# Reading an antibody interface on a DUF995 protein

The starting design is an antibody Fv modelled against a DUF995 domain-containing protein from Paracoccaceae. Its heavy-chain loops rest on a patch of strands and an adjoining loop.

Target: MRYFCAVLAMMAGPAFSDEWAALDGLEVAAALTDRTVDYEGAWQRFNASGTTLYNAGVDSWGTWAVRGSKYCSQWPPNSAWACFDVDLKVDGSAVRFRGQGADVTVGVYRSTQ

Starting design: VH: EVKLEESGGGLVQPGGSMKLSCVASGFYAGFYNINWVRQSPEKGLEWVAEIKDLPFGRVTYYAESVKGRFTISSDKSKRSVYLQMNNLRAEDTGIYFCSLIVNHPEYWGQGTLVTVSS VL: QAVVTQESALTTSPGETVTLTCRSSTGAITEDNYINWVQEKPDHLFTGLIGGTNNRNPGVPARFSGSLIGDKAALTITGAQTDDEAIYFCALYISVHEVFGGGTKLTVL

In silico complex, binder last:
Amino acid sequence: MRYFCAVLAMMAGPAFSDEWAALDGLEVAAALTDRTVDYEGAWQRFNASGTTLYNAGVDSWGTWAVRGSKYCSQWPPNSAWACFDVDLKVDGSAVRFRGQGADVTVGVYRSTQ
Amino acid sequence: EVKLEESGGGLVQPGGSMKLSCVASGFYAGFYNINWVRQSPEKGLEWVAEIKDLPFGRVTYYAESVKGRFTISSDKSKRSVYLQMNNLRAEDTGIYFCSLIVNHPEYWGQGTLVTVSS
Amino acid sequence: QAVVTQESALTTSPGETVTLTCRSSTGAITEDNYINWVQEKPDHLFTGLIGGTNNRNPGVPARFSGSLIGDKAALTITGAQTDDEAIYFCALYISVHEVFGGGTKLTVL
């Protein structure tokens, strides 16, 4: 159990990891459609139908769309849409959703999706 | 059966602080929203604050009359929502209710009385 | 500055049908609006009755129904009972939060 810090910290070296490309609307659609990403303690699937499944222990169904250059989603019981800028990691392994302020959420692609 | 229970109300002097709690149980949903609503004889029912579930975390909204003075927070593992009220004023006096929205049903607690008086 | 308006008081008798209405200063209430009806009984006891215009909450008697009538939202009690004597609030989601009406005091005698 005491291995967490040494392994995780050692080497996300700067040479491999920290470049992100901001996506336009077509690129956001391509990056998310029919893909599944893993978050810390959760995962999300973005269906071509415009439905999306978020699971953090319990399934939550929502609706997503690309509006302008942003990913937007709506999650019952909330009828309001929330929109985020999206970046793709240069190595293609992950997307990043940028919210207000310094808030970001990174989703790592699942290999089989 | 859904149950909501508020607590933490009482008598406080103007300029003082108070923290209210709301515990919600008896339902199974991944996303749910909690409102704080207060009732007073002069204003009737007044929405105060809301915390909403979203995939990337919970977001908060406040009535203009309480922005900068009130803070809503949550502990999802305890199914609890809190309202920290600072710099209280006489017009904040009222019965404070939490309400829960799960899809269409809206459930209410019994309320907790907050009296701001010298 | 949205204002939601309700009748201040209505009187009915047991067995009669009564309709309470709710109007918005922002315009006609339509299917695109989210309307809730809430009952307040003595000792500040609030019970949600109707959500989303016409969806009855679990455990709410079938005599309560919600609808849209013209430009307004409506709560209808079909066959009122003495226990229905209460204050009834409508709440309309405007933007991201609820705006409450002033409440209708229903007397059943």

Binder residues carry HC or LC for the heavy or light chain, and unprefixed residues belong to the target. Numbering is sequential along each chain, not an antibody scheme. All structures and binding outcomes here are computed, not measured.

HC Phe56 lies against Tyr39, Phe84, Phe97 and Thr105, while HC Phe31 and HC Pro55 share Tyr54 and Trp75. At the target loop, HC Asn33 and HC Ile101 meet Pro77, and HC Lys52 hydrogen-bonds to Asn78.

## 1. HC Gly30 to Glu

This CDR-H1 glycine only grazes Val58 and Ser60. Can glutamate be regarded as beneficial?

No, it is predicted to be highly detrimental, and the starting design remains the running best. No reliable pose emerges. Repulsion from nearby Asp59 is one possible cause.

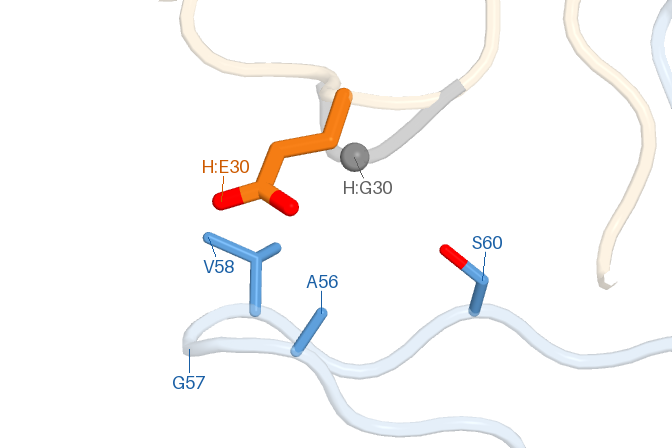
HC Gly30 to Glu overlaid on the earlier pose near Val58 and Ser60, with the old residue gray, the new orange and the target blue. Only one of the repeated predictions is pictured each time, with dashes for its possible hydrogen bonds; the text goes by what most predictions agree on, which may be fewer bonds.

## 2. HC Phe31 to Val

This CDR-H1 ring contacts Tyr54, Ser60 and Trp75. Is there any binding benefit from valine?

Yes, a large predicted benefit, making this the running best. The pose shifts: valine keeps Ser60 and Trp75, and its backbone hydrogen-bonds to Ser60. HC Glu50 now bonds to Asn78 and HC Lys52 to the Trp75 backbone, though HC Pro55 loses its bond to Tyr54. The smaller side chain probably allows better seating.

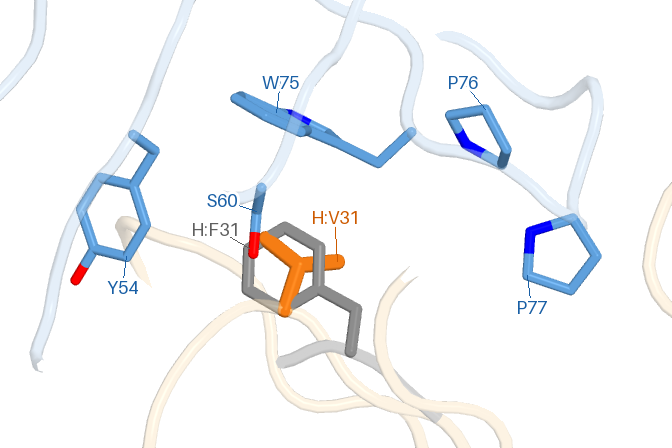
HC Phe31 to Val beside Tyr54, Ser60 and Trp75.

## 3. HC Ile101 to Val and LC Val96 to Ser

The CDR-H3 isoleucine rests on Pro77, and the CDR-L3 valine brushes Asn78 and Ala80. Does this pair make the binder bind better?

No, it is predicted to bind far worse and is dropped. Both positions keep their partners, but HC Asn33 and HC Lys52 lose hydrogen bonds to Asn78. Less nonpolar bulk may loosen the loop's fit, though neither substitution can be blamed individually.

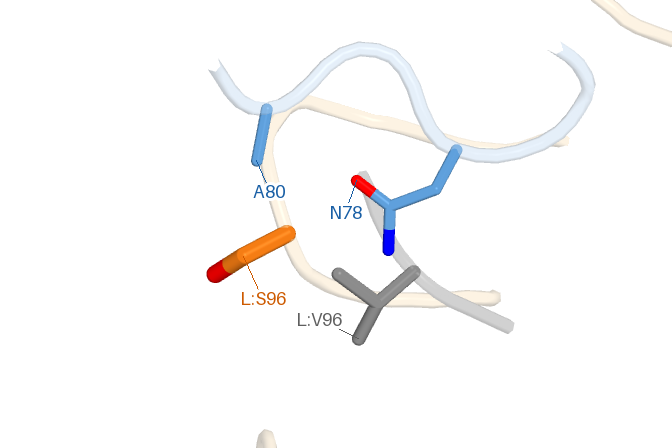
LC Val96 to Ser beside Asn78 and Ala80.

## 4. HC Asn33 to Thr and HC Lys52 to Gln

The CDR-H1 asparagine touches Pro77, the CDR-H2 lysine bonds to the Trp75 and Pro76 backbone, and both bond to Asn78. Should this candidate bind worse than the running best?

No, it is expected to bind better, and both substitutions carry forward. Threonine keeps only Pro77, glutamine retains the lysine's hydrogen-bond partners, and LC Val96 settles against Asn78. A neutral amide may suit this uncharged loop, but the pair shares the credit.

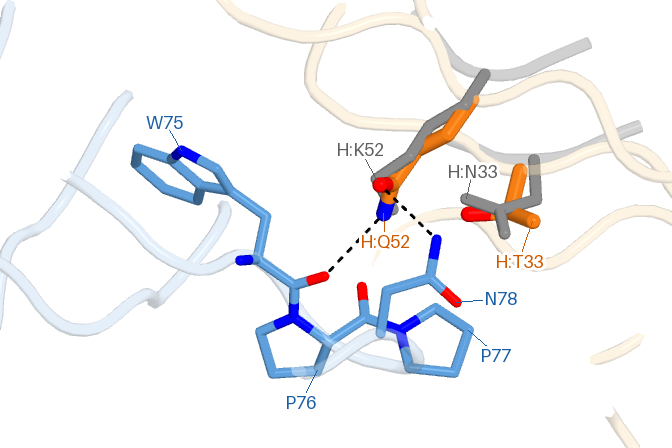
HC Asn33 to Thr and HC Lys52 to Gln along Trp75, Pro76, Pro77 and Asn78.

## 5. HC Tyr28 to Asn

This CDR-H1 tyrosine leans on Gly57 and Val58. How does asparagine affect the bound state?

Predicted stability is about the same, so the running best stands. Asparagine scarcely reaches either residue, and HC Val31 trades its Ser60 hydrogen bond for Tyr54 contact. The ring seems dispensable.

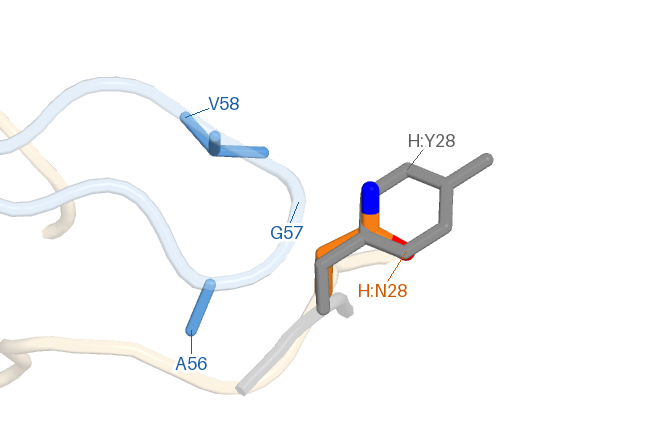
HC Tyr28 to Asn near Gly57 and Val58.

## 6. LC Tyr34 to Asp

This CDR-L1 ring covers Pro76 and Pro77. Can aspartate be considered beneficial?

No, it is predicted to be detrimental, and tyrosine stays. Aspartate reaches only Pro77. Aromatic rings stack well on proline, and a short, charged side chain is probably a poor replacement.

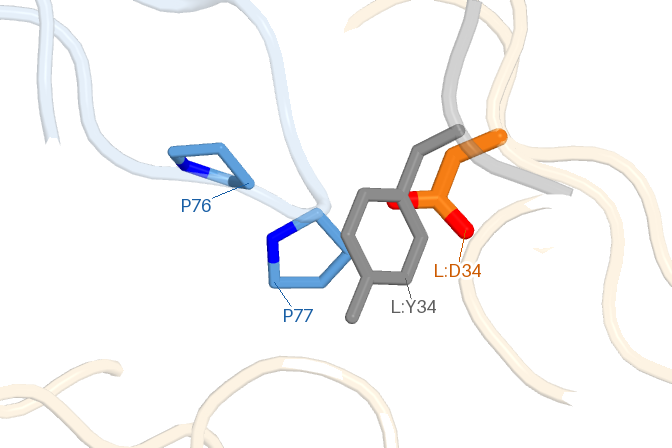
LC Tyr34 to Asp beside Pro76 and Pro77.

## 7. HC Thr33 to His and HC Ile101 to Ser

Both residues sit against Pro77. Does binding gain anything from this pair?

No, it is a large predicted liability and is discarded. Serine still touches Pro77, and histidine bonds to the Trp75 and Pro76 backbone, but HC Gln52 loses its bonds to Trp75 and Asn78. Histidine may displace glutamine, or serine may offer too little nonpolar surface.

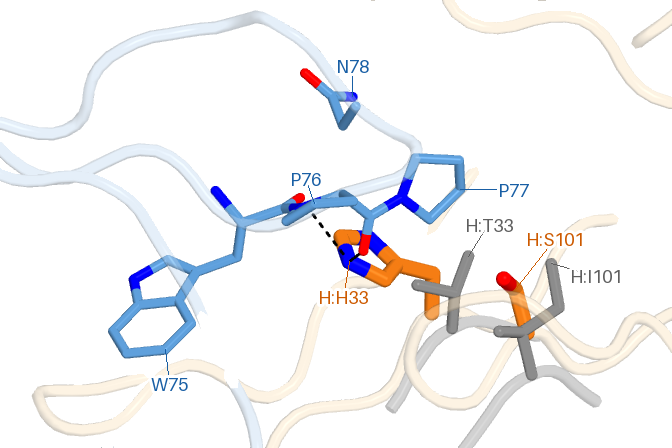
HC Thr33 to His and HC Ile101 to Ser around Trp75, Pro76, Pro77 and Asn78.

## 8. HC Gln52 to Ala and HC Phe56 to Lys

In CDR-H2, glutamine bonds to the target loop, while phenylalanine nestles among Tyr39, Tyr71, Phe84, Phe97 and Thr105. Do these substitutions improve binding?

No, predicted binding falls sharply, and neither is kept. Alanine makes no lasting contact. Lysine bonds to Tyr39 and Gln44 but brings charge into an aromatic pocket. Either change could explain the loss.

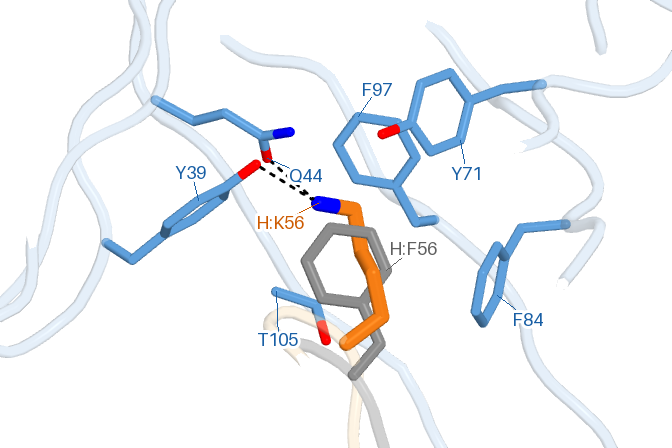
HC Phe56 to Lys among Tyr39, Gln44, Tyr71, Phe84 and Phe97.

## 9. HC Asn103 to Pro

This CDR-H3 asparagine skims Val58 and Asp59. Should the proline candidate bind worse?

No, it is expected to bind about the same, and the running best is unchanged. Proline has no steady partner, suggesting that little was at stake.

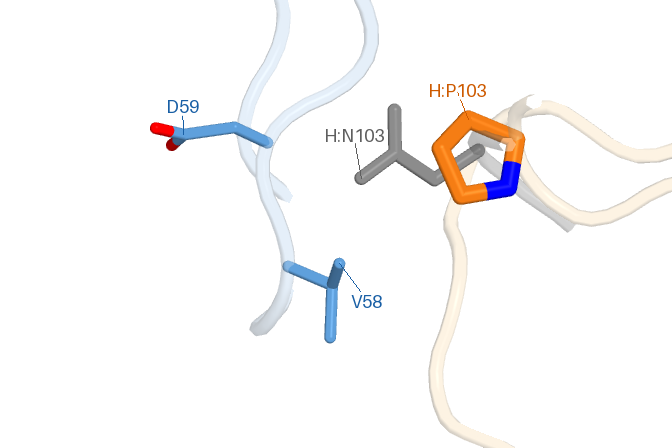
HC Asn103 to Pro near Val58 and Asp59.

## 10. HC Ile101 to Pro

Isoleucine presses against Pro77. What does proline do to the bound state?

The modelled complex is destabilised, so isoleucine stays. Proline hardly reaches Pro77, which suggests that this position needs a longer nonpolar side chain. Proline may also constrain CDR-H3.

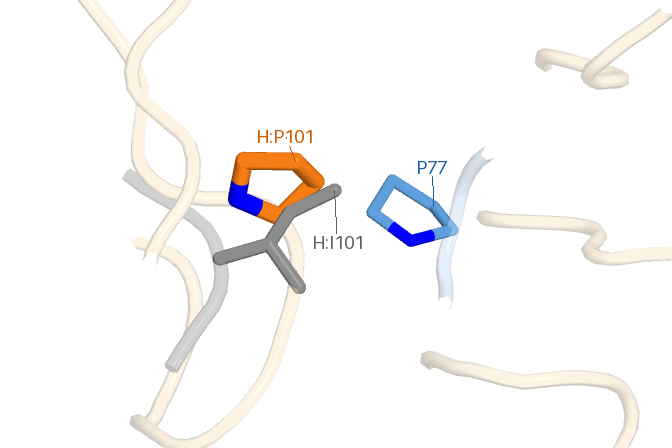
HC Ile101 to Pro beside Pro77, with the old binder overlaid on the new pose.

## 11. HC Gln52 to Leu

Glutamine bonds to Asn78 and the Trp75 and Pro76 backbone. Is leucine beneficial for engaging the target?

No, it is predicted to be strongly detrimental and is set aside. Leucine touches Asn78 without any of those bonds, and HC Thr33 loses Pro77. Similar bulk apparently cannot replace polar groups here.

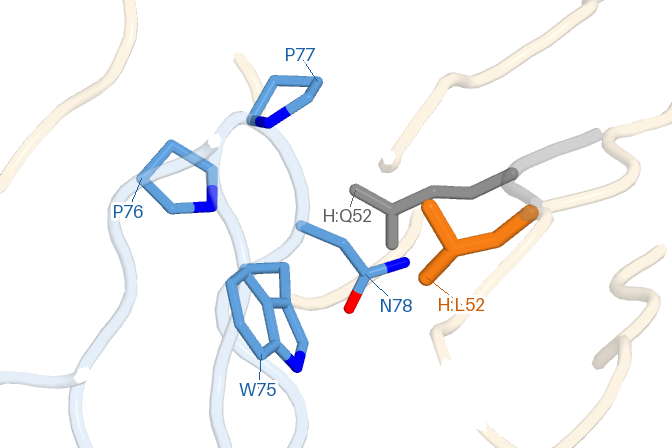
HC Gln52 to Leu facing Trp75, Pro76 and Asn78.

## 12. HC Val31 to Thr

Valine contacts Trp75 and Ser60, bonding to the latter through its backbone. Does threonine bring any benefit?

None, it is a predicted liability, and valine remains. Threonine bonds to Ser60 and touches Tyr54 but loses Trp75. With phenylalanine also faring worse, the site seems to prefer something both small and nonpolar.

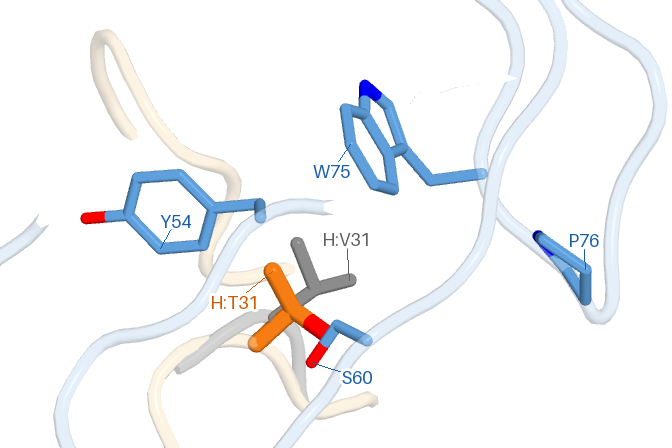
HC Val31 to Thr beside Tyr54, Ser60 and Trp75.

## 13. HC Gln52 to Lys

Glutamine bridges Asn78 and the target loop's backbone. Does restoring lysine, with HC Thr33 retained, strengthen binding?

No, predicted binding weakens, so glutamine stays. Lysine keeps the backbone bonds but not the one to Asn78. In this setting glutamine has its own advantage, perhaps because an amide both donates and accepts hydrogen bonds.

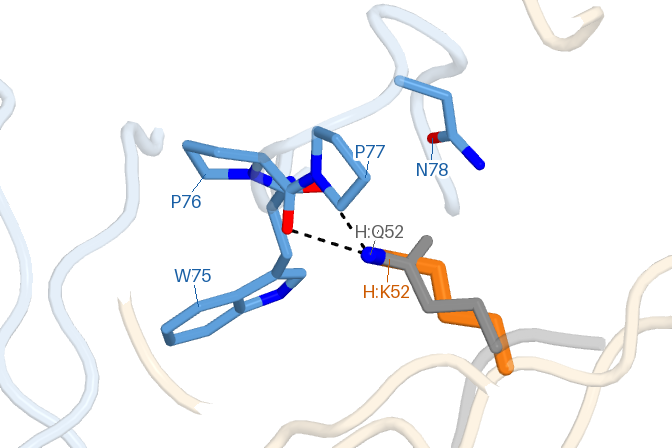
HC Gln52 to Lys along Trp75, Pro76 and Asn78.

## 14. HC Pro55 to Lys

This CDR-H2 proline lies against Tyr54 and Trp75. Should the lysine candidate bind worse?

Yes, it is expected to trail the running best and is dropped. Lysine keeps only Tyr54, and HC Val31 loses its packing against Ser60. Proline probably both fits the aromatic pair and shapes its own loop.

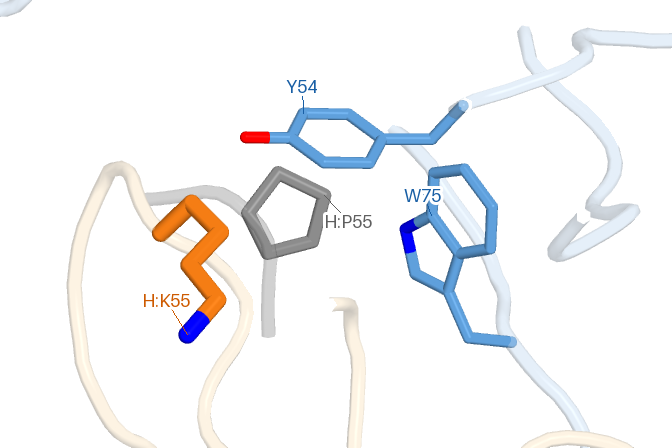
HC Pro55 to Lys beside Tyr54 and Trp75.

## 15. HC Gly30 to Lys

Glycine now lies just within reach of Tyr54, Ala56 and Ser60. How does lysine affect the bound state?

The modelled complex is stabilised, and this becomes the running best. Lysine lies against Tyr54, which HC Val31 also reaches while giving up its Ser60 hydrogen bond. Given glutamate's earlier result, positive charge may matter alongside packing, although no salt bridge appears.

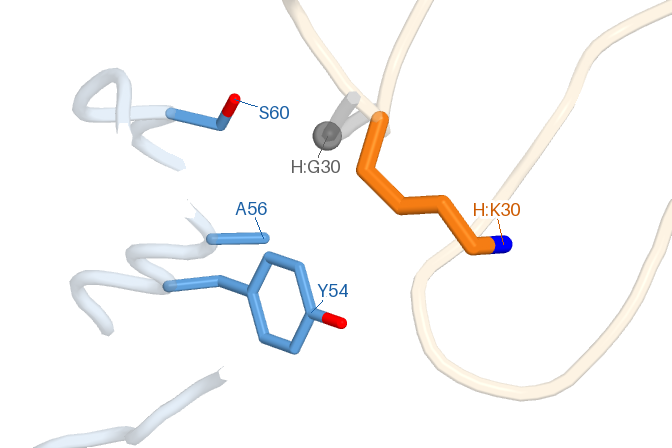
HC Gly30 to Lys near Tyr54, Ala56 and Ser60.

## 16. HC Leu54 to Ile

This CDR-H2 leucine touches Trp75. Can isoleucine be regarded as beneficial?

Yes, it is predicted to help and joins the running best. Isoleucine spans Trp75 and Phe84, and HC Phe56 regains a Tyr71 contact lost in the previous candidate. Branching nearer the backbone may fit this aromatic surface better.

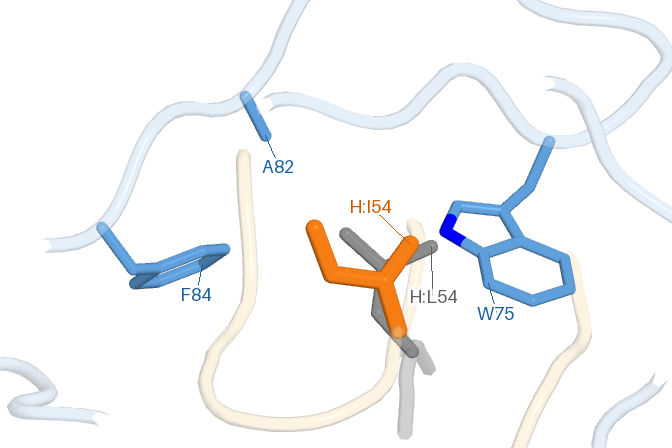
HC Leu54 to Ile beside Trp75, Ala82 and Phe84.

## 17. HC Glu50 to Lys and HC Gln52 to Lys

Both CDR-H2 residues bond to Asn78, and glutamine also bonds to the Trp75 backbone. Is there any benefit from two lysines?

None, they are a severe predicted liability and are not kept. No trustworthy pose emerges. Neighbouring positive charges may disrupt the bonding around Asn78, but the effect of replacing HC Glu50 alone is unknown.

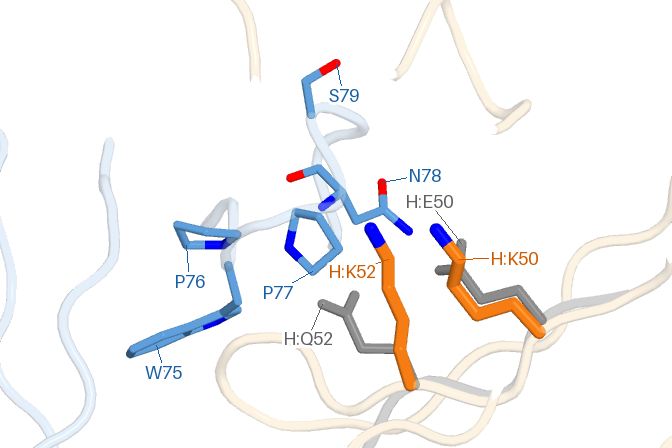
HC Glu50 to Lys and HC Gln52 to Lys overlaid on the earlier pose near Trp75 and Asn78.

## What the target wants

The overall best is candidate 16, carrying HC Lys30, Val31, Thr33, Gln52 and Ile54. It has a confidently modelled interface and is predicted to bind far better than the start.

Final design: VH: EVKLEESGGGLVQPGGSMKLSCVASGFYAKVYTINWVRQSPEKGLEWVAEIQDIPFGRVTYYAESVKGRFTISSDKSKRSVYLQMNNLRAEDTGIYFCSLIVNHPEYWGQGTLVTVSS VL: QAVVTQESALTTSPGETVTLTCRSSTGAITEDNYINWVQEKPDHLFTGLIGGTNNRNPGVPARFSGSLIGDKAALTITGAQTDDEAIYFCALYISVHEVFGGGTKLTVL

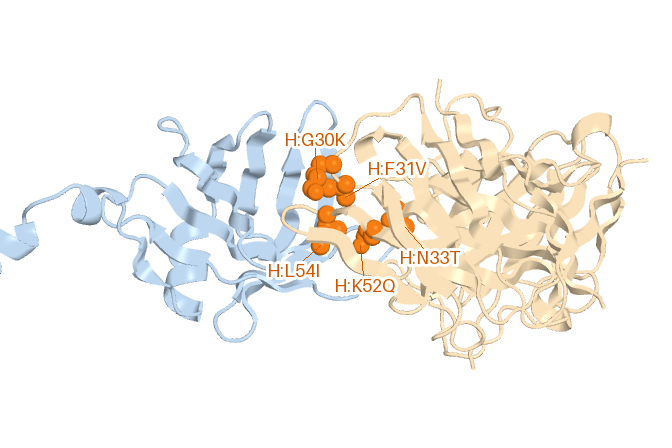
The final complex, with the target pale blue, the binder pale orange and the changed side chains as orange spheres.

The predictions favor nonpolar cover for the target's aromatic strands and Trp75: compact valine at HC 31, isoleucine at HC 54 and proline at HC 55. HC Phe56 fills the aromatic pocket, though it is never varied alone. Beside Tyr54, lysine suits HC 30.

At the target loop, they favor HC Ile101 and the LC Tyr34 ring against the prolines, with HC Thr33 alongside. Asn78 and the loop backbone call for polar partners, supplied by HC Gln52 and HC Glu50.

HC 28 and HC 103 tolerate the substitutions tried. The predictions discourage glutamate at HC 30, a bulky ring or a hydroxyl at HC 31, leucine or lysine at HC 52, lysine at HC 55, and shortening the side chains that cover the prolines.